# Mutating a minibinder against a bacterial flavin reductase-like protein

The target is a bacterial flavin reductase-like domain-containing protein.

Target sequence: MIATILPRPIAWVATVSPEGTTNLAPFSFFTGICANPMAICFAPVNDRNGKKKDTLVNIELTKQFTVNIVNEKSVEKMNLTSAPYPYGVSEFEKTGVTALPSIKVKPPRVKESPVSYECELQQIVRIGEGALAGNLVIGRVVMFHCEDSLYNNGKIRHQDVHAVGRMEGAWYSRTNDAFELPRPEA

Starting binder: SGDEILEEYEEKRERAADYVKRFREAADAGDSEKMAEVAAQLRRSGVLSLGWDIDFEDLSDEQYEKLKEIMLEKAALLAEFLEIEEAN

This is the structural model for those sequences.
Amino acid sequence: MIATILPRPIAWVATVSPEGTTNLAPFSFFTGICANPMAICFAPVNDRNGKKKDTLVNIELTKQFTVNIVNEKSVEKMNLTSAPYPYGVSEFEKTGVTALPSIKVKPPRVKESPVSYECELQQIVRIGEGALAGNLVIGRVVMFHCEDSLYNNGKIRHQDVHAVGRMEGAWYSRTNDAFELPRPEA
Amino acid sequence: SGDEILEEYEEKRERAADYVKRFREAADAGDSEKMAEVAAQLRRSGVLSLGWDIDFEDLSDEQYEKLKEIMLEKAALLAEFLEIEEAN
């Protein structure tokens, strides 16, 4: 599955614990869902011992998170946040990634990211139990942030985002080799 | 085997530490050309990969905890490398 569902978009997810400790981790089971309301989902899978990811724990407790897009400039810092830090240790502090305040939610957004979504939890759908079981987190987007430099005549051009996709293993893809294929007219 | 996986990752960590040491030494000497050379070698080597896609089935709980320690040490090395690079 992870070698054939490719390229995968990356959700760089920030949360905060009820005690105020921030958390930041990447997840590649991520996609947009719909536009009315604007909604996204990602799936933090349980670890080999059946333990929930710190991200999921914080979302269950606080019902809020941010999703930050990973670009070529931030991919190495994103990689640092994937290390197995213990609960209660902020990845922002360990990796030097810069937290910025959110407007609608408590978790911070990531300064190094070109695009951020502030989300409120809609639903969690569980698939399986124990080790490697799935937790599909469905969020409603309540605020959108985008670097001013990405706008061109009121529009965002995908080639200026320089998004990075997850491949198999430790491989990633750039998105600089896109092509246009117009949709046929009805 | 689990022991073979740990030995492989210990070797990668040791190689990563050597690259970061050489990078630090180049930075201390103000040798920007050597810094660029070592940084390129480090990035091409893949030794600082923090990817999690290994077969955890071959690891005991004790071996898994040791692997996490190795990965935290590699993360600290990569963080040091990026901090030095940003400062120069």

All structures and binding effects here are computed predictions, not experimental measurements.

## Variant 1: R43K, L50N, S60Q

Binder R43 forms a salt bridge with target E76, loop residue L50 rests against target N79 and L80, and S60 grazes target R48. What is the expected effect of R43K, L50N and S60Q?

Result: Binding is expected to diminish greatly, so the starting design remains the incumbent, the best so far. No reliable complex emerges. Polar asparagine may suit the surface around target L80 poorly, but the mutations cannot be judged separately.

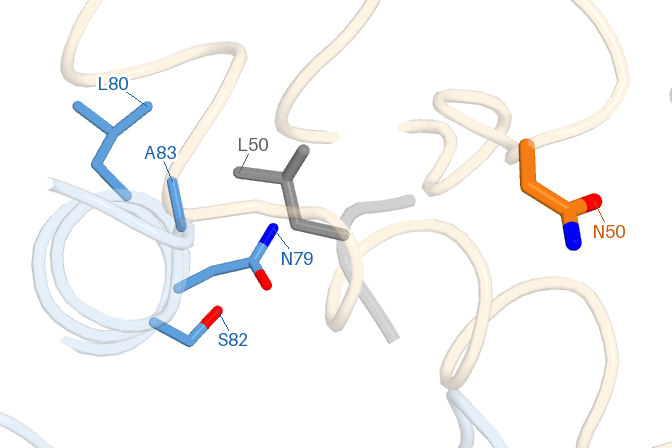
L50N overlaid on the earlier pose, with the old side chain gray, the new one orange, and target N79, L80, S82 and A83 blue. Only one of the repeated predictions is pictured each time, with dashes for its possible hydrogen bonds; some don't hold up in repeat predictions, and the text doesn't count them.

## Variant 2: D53E

Binder loop residue D53 lies against target G169. Is the binder predicted to be worse after D53E?

Result: No, it is predicted to bind better and becomes the incumbent. E53 finds no lasting partner here. However, binder L48 gains a backbone hydrogen bond to target N79, W52 trades target P84 for R166, and L72 reaches target A83. The longer side chain may help by letting the loop resettle.

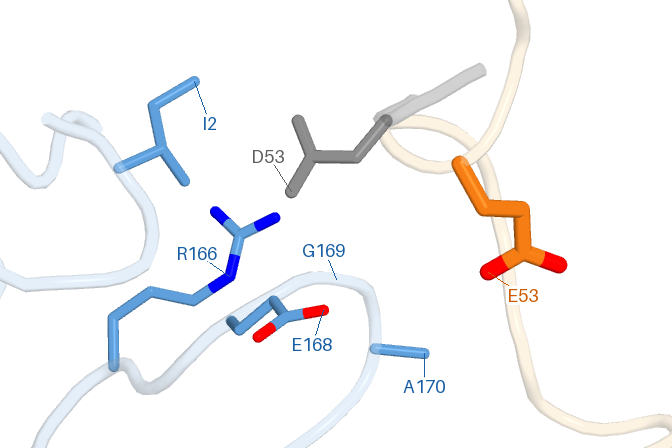
D53E near target I2, R166 and G169.

## Variant 3: L48F, S49D, E57L

In the binder's loop, L48 touches target E76 and hydrogen-bonds to N79, S49 brushes target A170, and E57 has no stable partner. How does the variant with L48F, S49D and E57L compare with the incumbent?

Result: It probably outperforms the incumbent, and all three mutations carry forward. F48 keeps the backbone bond, while D49 and L57 only skim the target. Binder I54 now meets target P84, and D55 engages target D47 and the R48 backbone, although some other contacts disappear. The benefit may be indirect, and no single mutation can claim it.

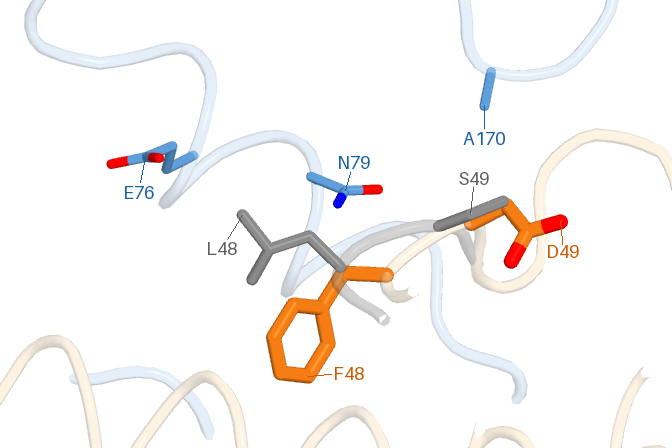
L48F and S49D with target E76, N79 and A170.

## Variant 4: A75W

A75, in binder helix 3, lightly touches target L80, A83 and Y85. Is A75W tolerated without loss of predicted affinity?

Result: No, predicted affinity falls sharply. W75 presses against target N79, L80 and A83 and hydrogen-bonds to the N79 backbone, but binder L50 loses target N79 and A83, and I54 loses target P84. The bulky ring seems to displace the loop.

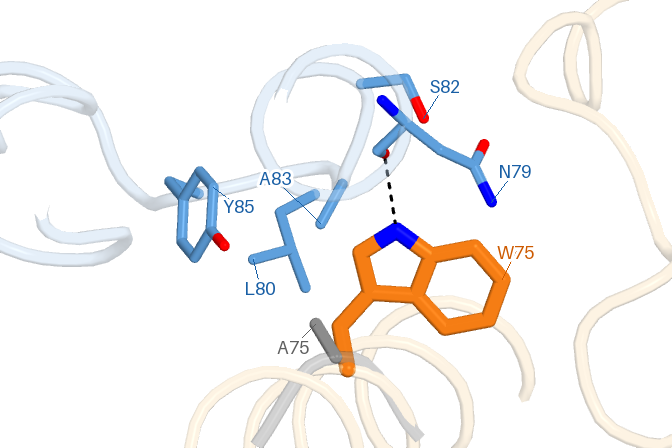
A75W beside target N79, L80, A83 and Y85.

## Variant 5: L50W, Y64K, A75Y

Binder L50 contacts target N79 and A83. In helix 3, Y64 lies against target R48 and A75 sits near target L80. What should L50W, Y64K and A75Y do to binding?

Result: They are expected to weaken it greatly. W50 hydrogen-bonds to target S82 and Y75 meets target L80 and A83, but K64 puts positive charge beside target R48, which loses hydrogen bonds to binder D55 and L59. Repulsion and crowding may both contribute.

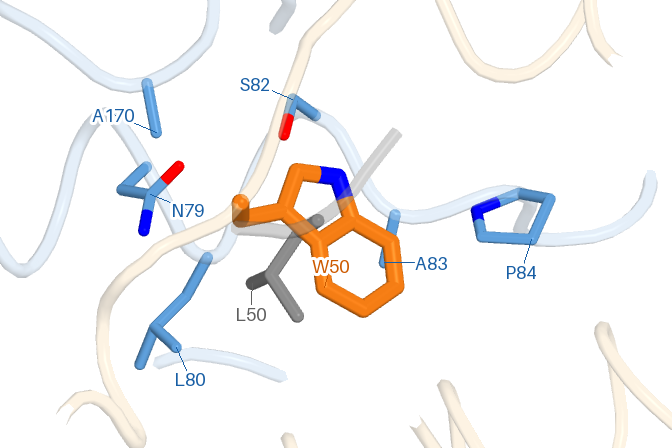
L50W among target N79, L80, S82 and A83.

## Variant 6: D55Y, L72V, A79M

Binder D55 touches target D47, despite their like charges, and hydrogen-bonds to the R48 backbone. In helix 3, L72 covers target P84 and Y85, and A79 meets target L80. Is the binder worse after D55Y, L72V and A79M?

Result: Yes, it is predicted to bind far worse. V72 and M79 keep the old partners, with M79 adding target T95, while Y55 moves to target K53 and L132. Losing the backbone bond is one plausible cause.

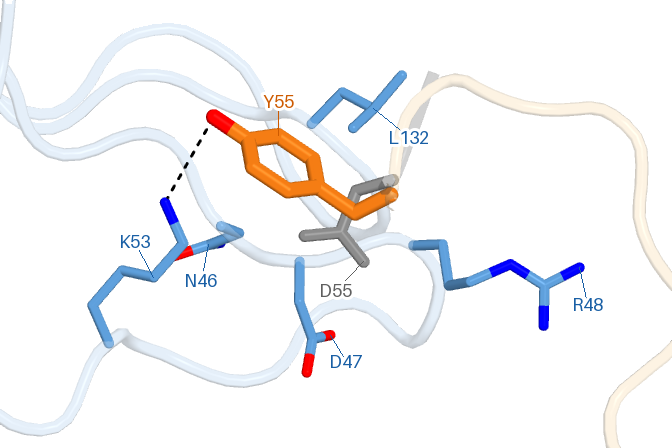
D55Y with target D47, R48, K53 and L132.

## Variant 7: W52Y, Y64Q, A79F

Binder loop residue W52 nestles among target I10, P26, F27, S28, M78, S82 and R166 and hydrogen-bonds to Y172. Binder Y64 and A79 touch target R48 and L80, respectively. How do W52Y, Y64Q and A79F fare against the incumbent?

Result: The variant probably underperforms it by a wide margin. With no dependable structure, contacts cannot explain the loss.

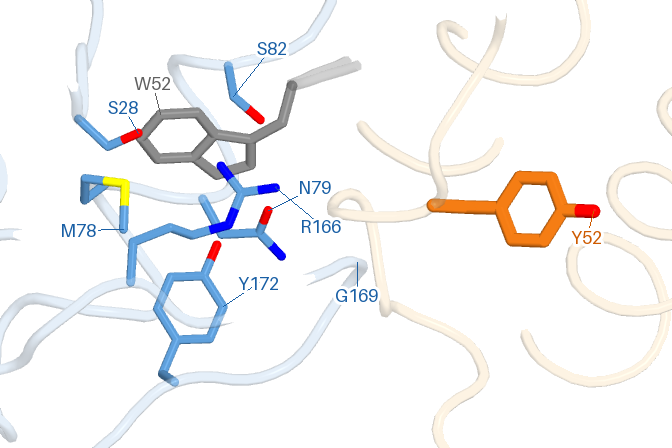
W52Y superimposed on the earlier pose, near target S28, M78, R166 and Y172.

## Variant 8: L42I, D49G, L78I

L42, in binder helix 2, has no persistent target contact, D49 grazes target A170, and L78, in helix 3, leans on target L80. Are L42I, D49G and L78I tolerated without loss of affinity?

Result: No, modelled affinity drops. The mutated positions keep similar contacts. Binder L50 gains target L80, but A79 loses it and I54 leaves target P84. Isoleucine's lower helix preference or glycine's flexibility might loosen the fit.

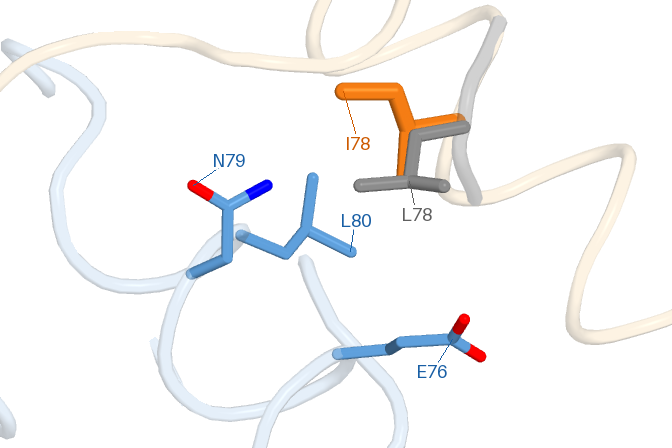
L78I next to target E76, N79 and L80.

## Variant 9: L50I, W52Y, D61W

Binder L50 touches target N79 and A83, W52 fills the pocket by target Y172, and D61, in helix 3, forms a salt bridge with target R48. What effect is expected from L50I, W52Y and D61W?

Result: Binding is expected to diminish severely, and the binder cannot be placed reliably. Tryptophan cannot keep the salt bridge, though either loop mutation could also matter.

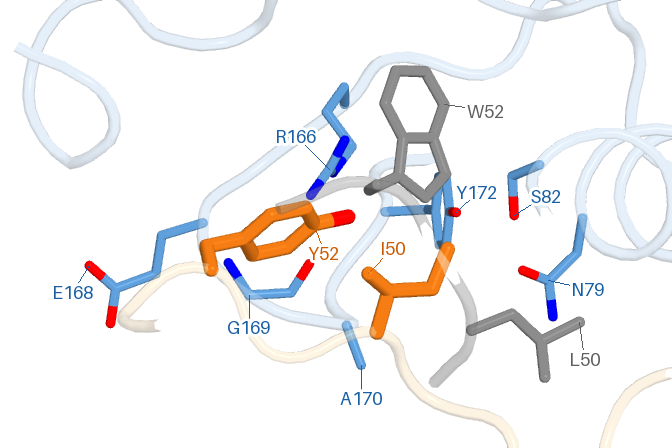
W52Y and L50I overlaid on the earlier pose, with target N79, S82, R166 and Y172.

## Variant 10: F56S, L78F, A79G

Binder loop residue F56 rests on target L132, while L78 and A79 share target L80. Do F56S, L78F and A79G make a worse binder?

Result: Yes, predicted binding is worse. F78 reaches target E76 as well as L80, but S56 loses its partner and G79 hardly reaches L80. The lost hydrophobic packing may outweigh the gains.

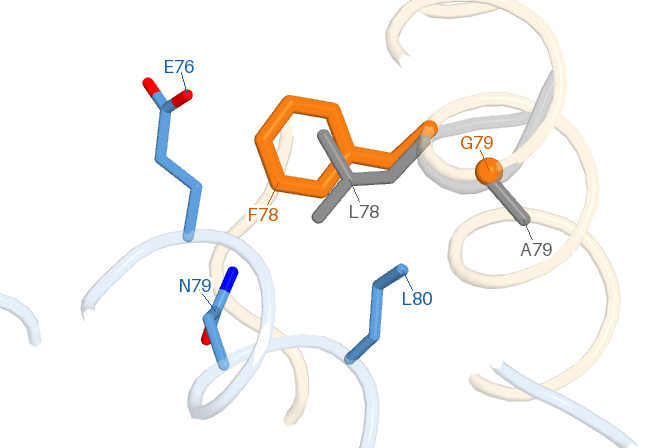
L78F and A79G beside target E76, N79 and L80.

## Variant 11: R43F, L50F, L57Y

R43, in binder helix 2, pairs with target E76, L50 contacts target N79 and A83, and L57 skims target R48. How does the variant with R43F, L50F and L57Y compare?

Result: It probably falls far short of the incumbent. F43 touches target E76 without a salt bridge, F50 keeps leucine's partners, and Y57 has none. Lost charge pairing or extra loop bulk could be responsible.

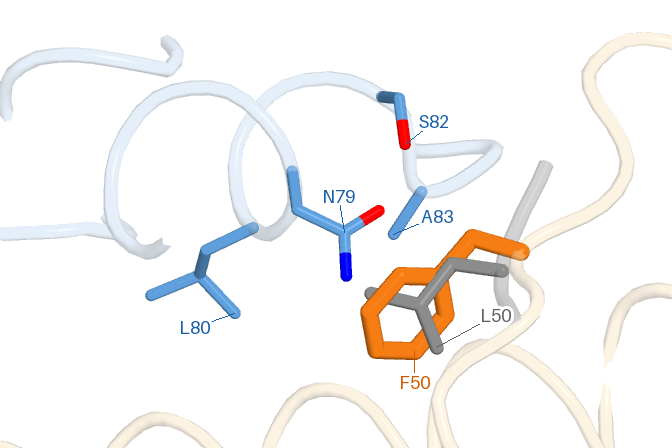
L50F with target N79, L80, S82 and A83.

## Variant 12: W52L

Binder W52 occupies the pocket lined by target F27, M78 and R166, hydrogen-bonding to Y172. Is W52L tolerated without loss of affinity?

Result: No, much predicted affinity is lost. The binder shifts, L52 merely brushes target G169, and binder E53 loses a salt bridge it makes with target R166 in the incumbent. In this sequence context, removing the ring seems to unsettle the loop.

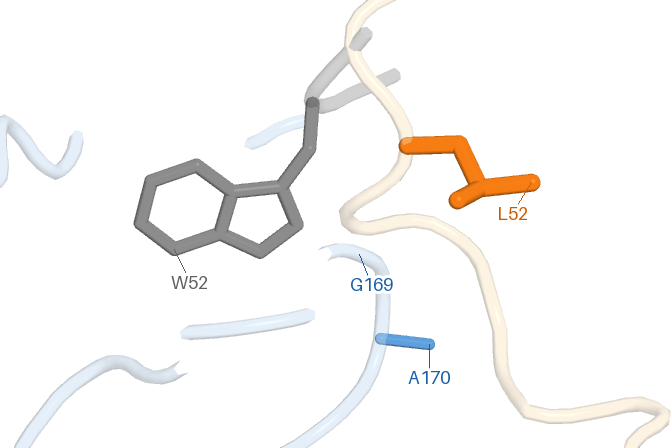
W52L near target G169 and A170, with the old binder overlaid on the new pose.

## Variant 13: F56P

Binder F56 lies against target L132. What is the expected effect of F56P?

Result: Essentially no effect on binding is expected, and the incumbent stays. P56 makes a backbone hydrogen bond to target R48, and binder E53 gains target F27 and S28, while W52 loses part of its pocket. These changes may roughly cancel.

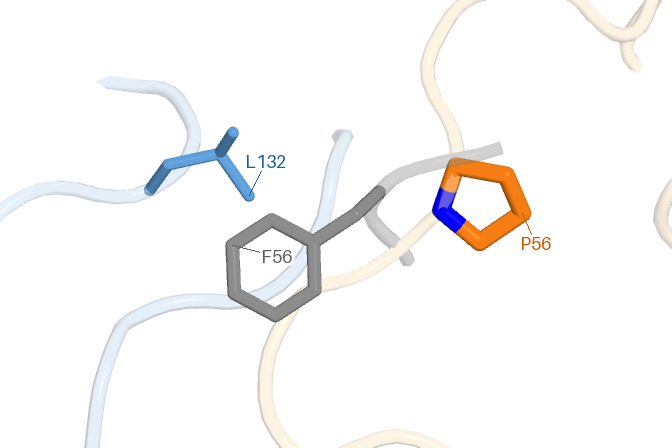
F56P beside target L132.

## Variant 14: F56E, A75V, L78I

Binder F56 contacts target L132, A75 grazes target L80, A83 and Y85, and L78 meets target L80. Is the binder worse after F56E, A75V and L78I?

Result: Yes, its computed binding is weaker. E56 scarcely reaches target L132, V75 presses on target L80 and A83, and I78 keeps L80. Binder L50 loses target A83, as with A75W, suggesting crowding, although the other mutations may contribute.

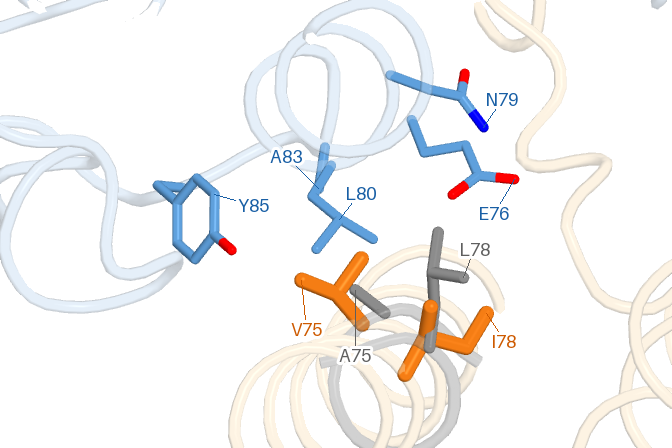
A75V and L78I near target E76, L80, A83 and Y85.

## Variant 15: A36R, W52L, K74M

Binder A36, in helix 2, and K74, in helix 3, lack stable target contacts, while W52 fills the pocket by target Y172. How do A36R, W52L and K74M fare against the incumbent?

Result: The variant probably outperforms the incumbent and replaces it. None of the new side chains touches the target consistently. Binder F48 gains target E76 and L80, and L50 moves from target N79 and A83 to L80. Since W52L alone does badly, A36R, K74M or both apparently compensate, perhaps through the binder's own fold. The contacts do not show how.

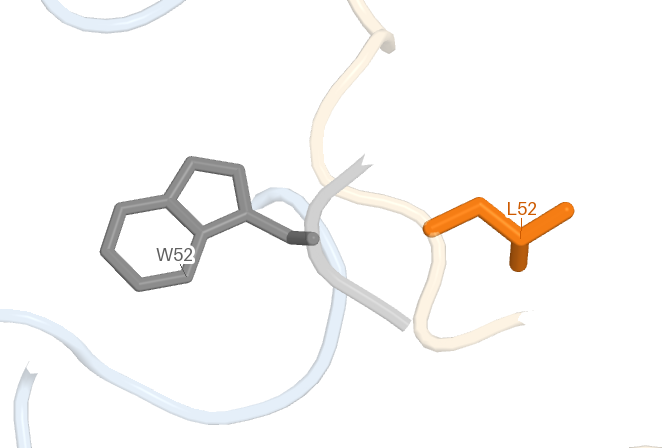
W52L, with the old binder overlaid on the new pose and no target residue near enough to draw.

## The final design

Variant 15 is the overall best and is predicted to bind far better than the start. It carries A36R, L48F, S49D, W52L, D53E, E57L and K74M.

Final binder: SGDEILEEYEEKRERAADYVKRFREAADAGDSEKMREVAAQLRRSGVFDLGLEIDFLDLSDEQYEKLKEIMLEMAALLAEFLEIEEAN

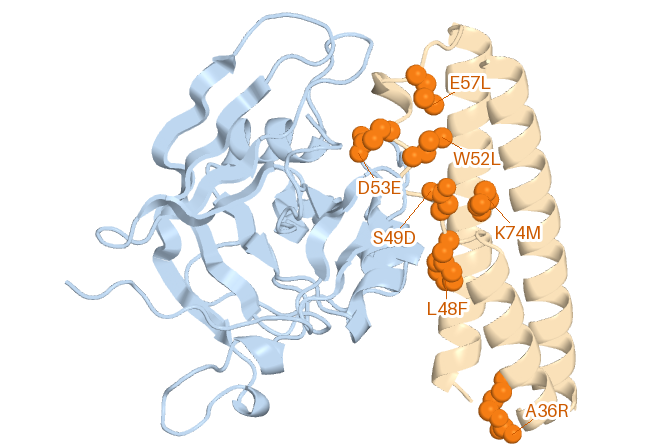
The final complex, with the target pale blue, the binder pale orange and the mutated side chains as orange spheres.

## What this target wants

The predictions favor hydrophobic cover for target L80, from binder F48, L50, L78 and L82, and for the patch around target P84, from M71 and L72. Complementary charges accompany this core: binder R43, E53, D61 and E86 pair with target E76, R166, R48 and K77, respectively. Target R48 also receives packing from binder Y64 and hydrogen bonds from D55 and L59, while the loop's backbone bonds to target N79, S82 and R166.

The predictions disfavor bulk at binder position 75. Every variant replacing binder R43, L50, D55, D61, Y64, L78 or A79 also does worse, though always alongside other mutations. Binder position 56 accepts phenylalanine or proline, and whether position 52 can give up tryptophan depends on the rest of the binder.